A loop isoleucine sits at the center of this site on the putative HNH nuclease YajD, touched by both chains of an antibody Fv.

Target (possibly one domain of the protein): MNFYKSTKWIHKREKILRRDKYECQECKRYGKTIEAKTVHHIHPLEIRPEMGLINKNLISLCNKCHEGMHNRQTSGLSEDGLRLLERVAPPTPE

Starting Fv: VH: EVQLVQSGAEVKKPGASVKVSCKASGYTFTDSYMHWVRQAPGQGLEWMGRIFPENGNTNYAQKFQGRVTMTRDTSISTAYMELSRLRSDDTAVYYCARNGRAYWGQGTLVTVSS VL: QSVLTQPPSVSEAPRQRVTISCSGSSSNFRGLLIHWYQQLPGKAPKLLIYYNRFRHAGVSDRFSGSKSGTSASLAISGLQSEDEADYYCAAWDNSLNMWVFGGGTKLTVL

Numbering is sequential along each chain. The structures and outcomes all come from computation, not from an assay.

That isoleucine is target I47. Around it, heavy-chain CDR-H3 meets target E46, while light-chain CDR-L2 stretches toward the target helix bearing L85 and E86. The starting Fv is the first lead.

## Mutant 1

After heavy-chain G100M and light-chain R53K, the binder is predicted to bind far more loosely. G100 grazes target E46 and I47, while R53 salt-bridges target E86 and hydrogen-bonds to T92. The mutant has no reliable pose, so its contacts can't be read.

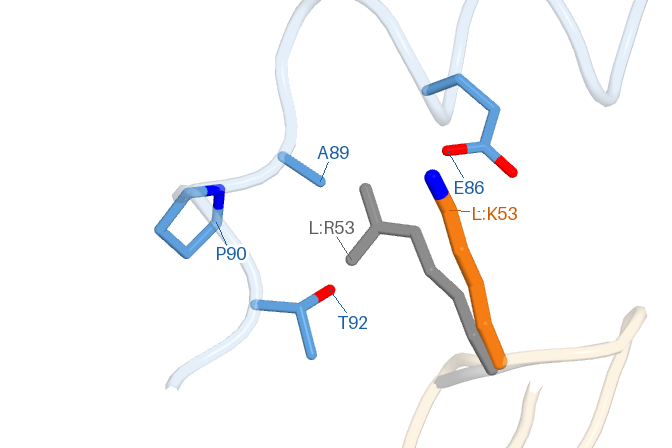
Light-chain R53K overlaid on the earlier pose near target E86 and T92, with the old side chain gray, the new one orange and target residues blue. Here and below, any dashes link polar atoms that lie close in one sampled model; the text goes by what most predictions agree on, which may be fewer bonds.

## Mutant 2

With heavy-chain Y27I and light-chain H56R, predicted binding worsens sharply. Y27 only brushes target M1, but H56 rests against target I47 and hydrogen-bonds to its backbone. Losing that fit is a plausible cause, though no dependable pose emerges and neither edit is tested alone.

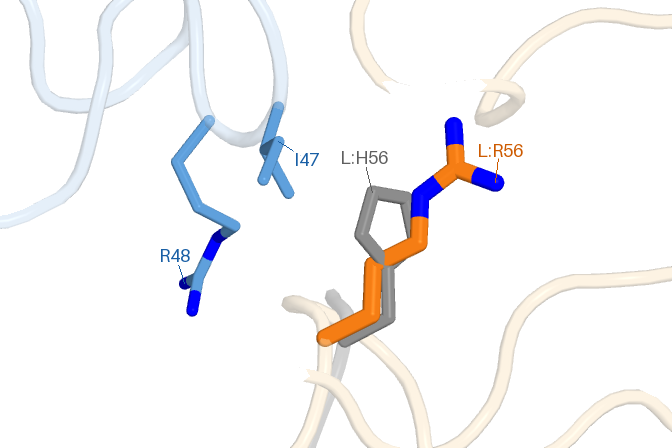
Light-chain H56R overlaid on the earlier pose beside target I47 and R48.

## Mutant 3

Following heavy-chain N99D and light-chain F54Y, the modelled complex shows badly impaired binding. N99 hydrogen-bonds to target E46 and the T74 backbone, and F54 lies against target H43, L85, E86 and A89. Aspartate gives up a side-chain hydrogen-bond donor and tyrosine adds a hydroxyl in a well-packed spot. Either could hurt, and the new pose is too uncertain to say.

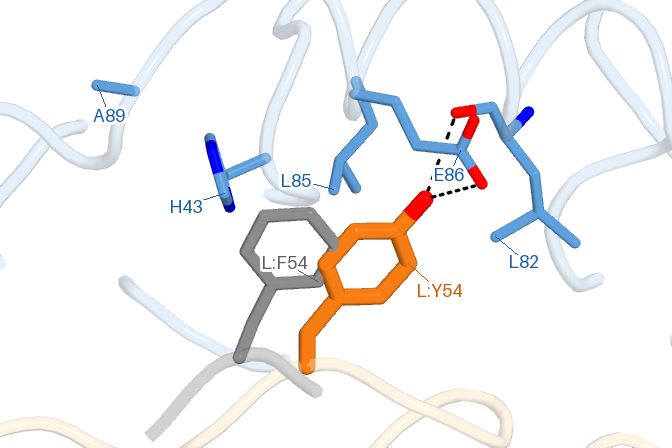
Light-chain F54Y among target H43, L85, E86 and A89.

## Mutant 4

After light-chain R53K alone, the binder is expected to bind much more weakly. Lysine lies against target E86 without arginine's salt bridge or its bond to T92, and light-chain F54 loses target A89. Charge alone isn't enough, so arginine's reach and branched hydrogen-bonding tip probably matter.

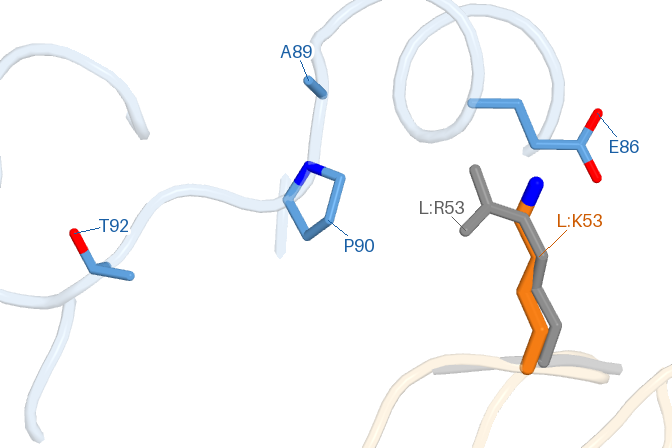
Light-chain R53K near target E86 and T92.

## Mutant 5

With heavy-chain F52K and G100E, predicted binding improves. Position 52 has no stable target contact either way. E100 packs against target E46 and I47, which glycine only grazed. That packing may outweigh the like charge of E46 and the lost bond from light-chain R53 to target T92, but the edits aren't separated. Both carry forward.

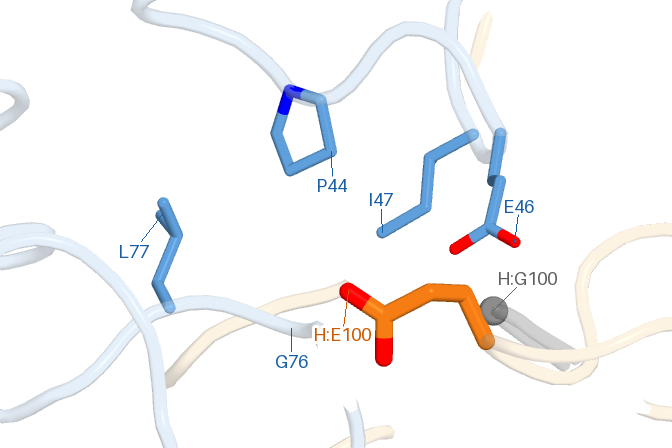
Heavy-chain G100E beside target E46 and I47.

## Mutant 6

Following light-chain G31R, the modelled complex shows improved binding. Arginine, like glycine, only skims target E79, while light-chain L33 gains contact with target L82. Positive charge near E79 may help, though the contacts don't clearly explain the gain. R31 joins the current lead.

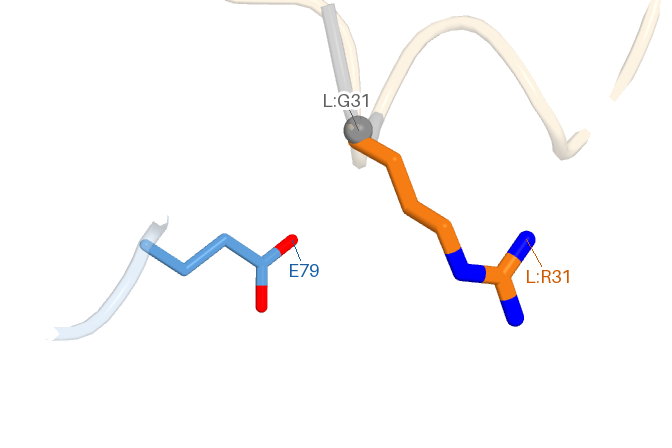
Light-chain G31R near target E79.

## Mutant 7

After heavy-chain S32L, the binder is predicted to bind more loosely. In the current lead, S32 hydrogen-bonds to target E46. Leucine can only lean on it, and heavy-chain N99 loses its bond to E46 too. A bulky side chain seems to disturb this polar cluster.

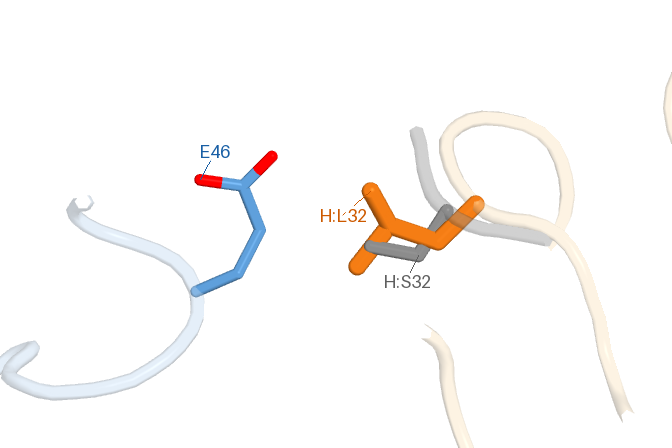
Heavy-chain S32L beside target E46.

## Mutant 8

With heavy-chain S32K and light-chain D93Y, predicted binding worsens. Position 93 stays at the fringe of target Q73. K32 gains a salt bridge to target E46, but heavy-chain R98 and N99 stop packing against E46, and A102 loses target I47. Crowding may again be the cost.

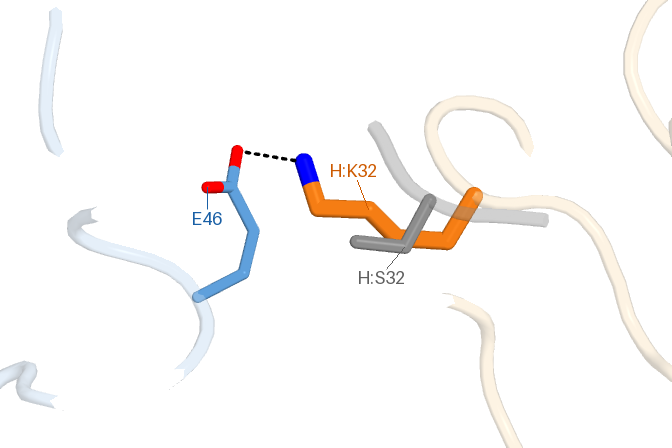
Heavy-chain S32K beside target E46.

## Mutant 9

Following heavy-chain S32T and E100R, the modelled complex shows severely impaired binding. S32 bonds to target E46, and E100 packs against E46 and I47. Arginine looks like a natural partner for E46, yet the mutant has no trustworthy pose, and the two edits can't be disentangled.

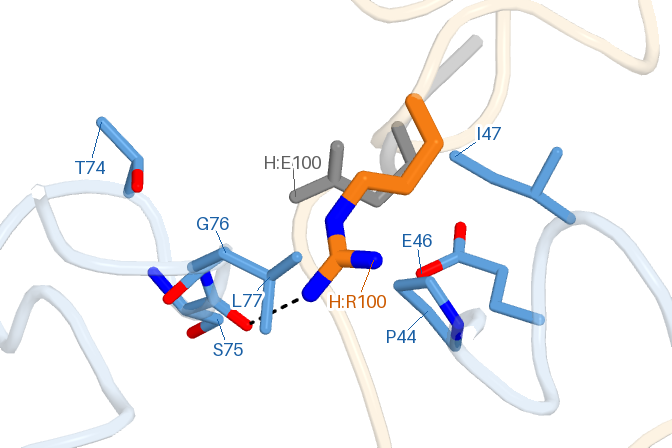
Heavy-chain E100R near target E46 and I47.

## Mutant 10

After heavy-chain R101L and light-chain L33K, the binder is predicted to bind tighter. Position 101 makes no lasting target contact before or after. L33 touches only target L82, whereas K33 runs along S78, E79 and L82 and salt-bridges E79. Lysine suits this mixed surface, offering a hydrocarbon stem and a charged tip, though R101L may contribute indirectly. Light-chain R53 also regains target T92. Both edits enter the current lead.

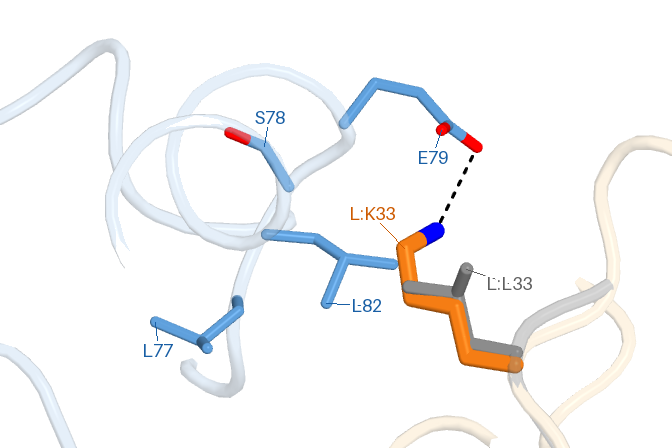
Light-chain L33K against target S78, E79 and L82.

## Mutant 11

With heavy-chain D31G and light-chain Y50D, predicted binding drops steeply. D31 now only brushes target N2, Y4 and E46. Y50, a framework residue, hydrogen-bonds to target H43 and R48 and covers I47 and R48. Aspartate is probably too short for that job, but there is no credible pose to check.

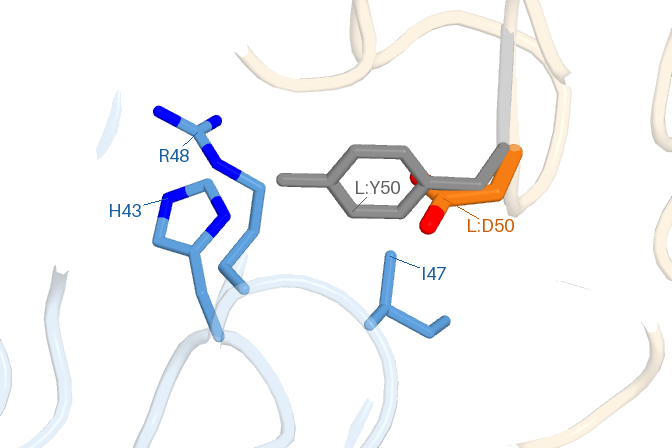
Light-chain Y50D overlaid on the earlier pose near target H43, I47 and R48.

## Mutant 12

Following light-chain R53M and F54V, the modelled complex shows impaired binding. R53 now bonds to target T92 and the P90 backbone, whereas methionine merely rests on E86. Valine just grazes target H43 and L85, leaving most of the phenylalanine's patch uncovered. Both losses plausibly count.

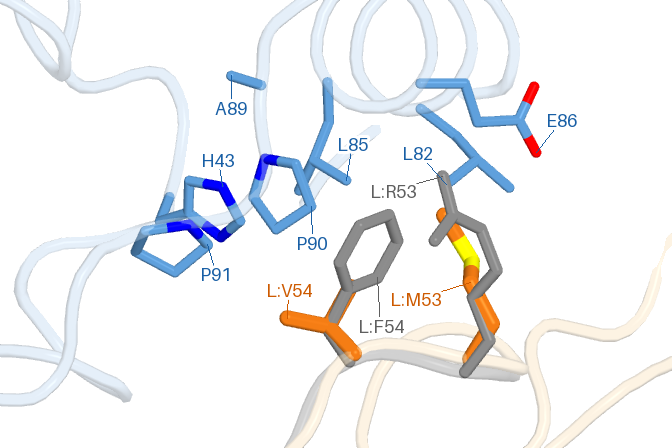
Light-chain R53M and F54V near target H43, L85, E86 and P90.

## Mutant 13

After light-chain Y51R and N94D, the binder is expected to bind far more loosely. Y51 packs against target I47, L77 and L82 and bonds to the L77 backbone. Arginine shifts to P44, L82 and L85 and loses that bond. D94 abandons asparagine's bonds to target N71 and Q73, touching R72 instead. Two anchors are disturbed together.

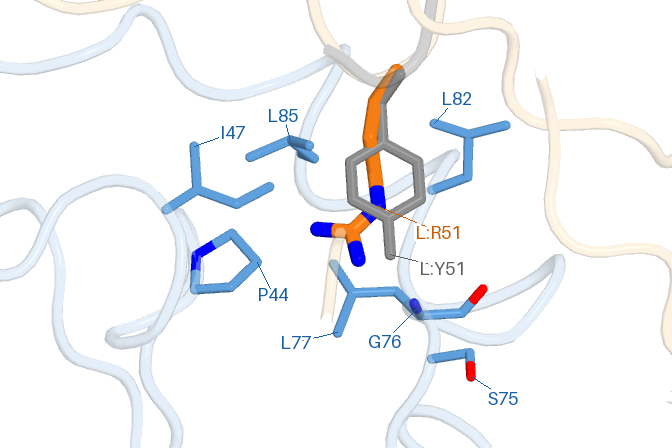
Light-chain Y51R among target P44, I47, L77, L82 and L85.

## Mutant 14

With light-chain Y51K alone, predicted binding falls sharply. The Fv adopts a different pose, where K51 salt-bridges target D80. The hydrophobic patch of I47, L77 and L82 apparently favors tyrosine's ring over a flexible, charged side chain.

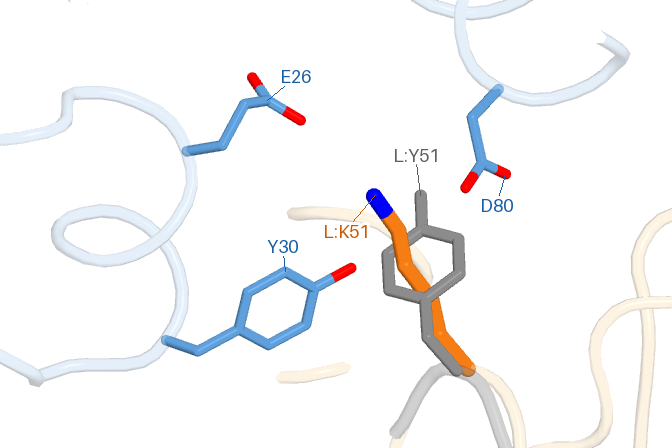
Light-chain Y51K near target E26, Y30 and D80, with the old binder overlaid on the new pose.

## Mutant 15

Following light-chain Y50V and R53K, the modelled complex shows greatly impaired binding. Valine keeps target I47 but loses H43 and R48. K53 salt-bridges target E86, yet misses P90 and T92. Since R53K hurt alone in an earlier lead, valine's share is unclear.

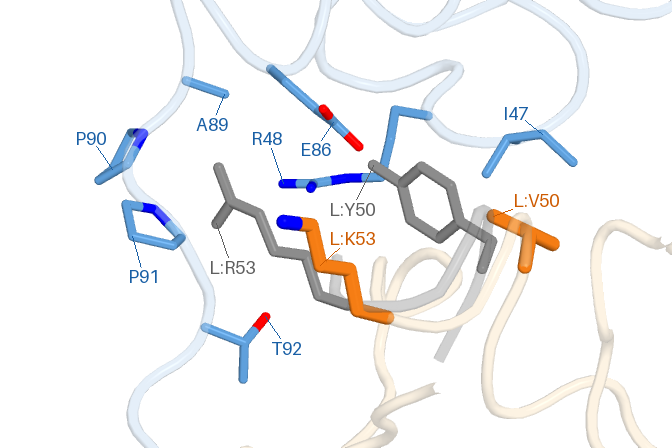
Light-chain Y50V and R53K near target I47, R48, E86, P90 and T92.

## What the target wants

The best design is mutant 10, carrying heavy-chain F52K, G100E and R101L with light-chain G31R and L33K. Its interface is confidently modelled, and its predicted binding is far better than at the start.

Final Fv: VH: EVQLVQSGAEVKKPGASVKVSCKASGYTFTDSYMHWVRQAPGQGLEWMGRIKPENGNTNYAQKFQGRVTMTRDTSISTAYMELSRLRSDDTAVYYCARNELAYWGQGTLVTVSS VL: QSVLTQPPSVSEAPRQRVTISCSGSSSNFRRLKIHWYQQLPGKAPKLLIYYNRFRHAGVSDRFSGSKSGTSASLAISGLQSEDEADYYCAAWDNSLNMWVFGGGTKLTVL

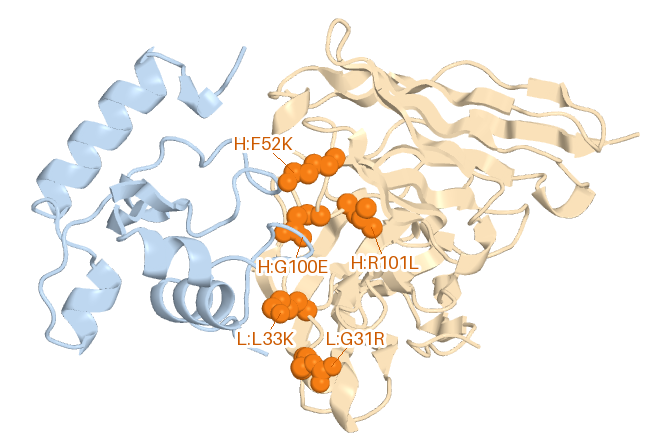
The final complex, with the target pale blue, the binder pale orange and changed side chains as orange spheres.

The predictions favor light-chain aromatics around target I47 and the neighboring helix: Y51 most clearly, with Y50, F54 and H56 supported by paired edits. They also favor light-chain R53 reaching target P90 and T92, and positive side chains at light-chain 31 and 33 near target E79. Target E46 appears to prefer small, neutral hydrogen-bond partners at heavy-chain S32 and N99, and it tolerates E100 nearby. Light-chain W92 and N94 hold target Q73.

The modelling argues against shrinking or charging those aromatics, swapping light-chain R53 for lysine, or adding bulk at heavy-chain 32. A new salt bridge doesn't seem to repay the loss of existing packing and hydrogen bonds.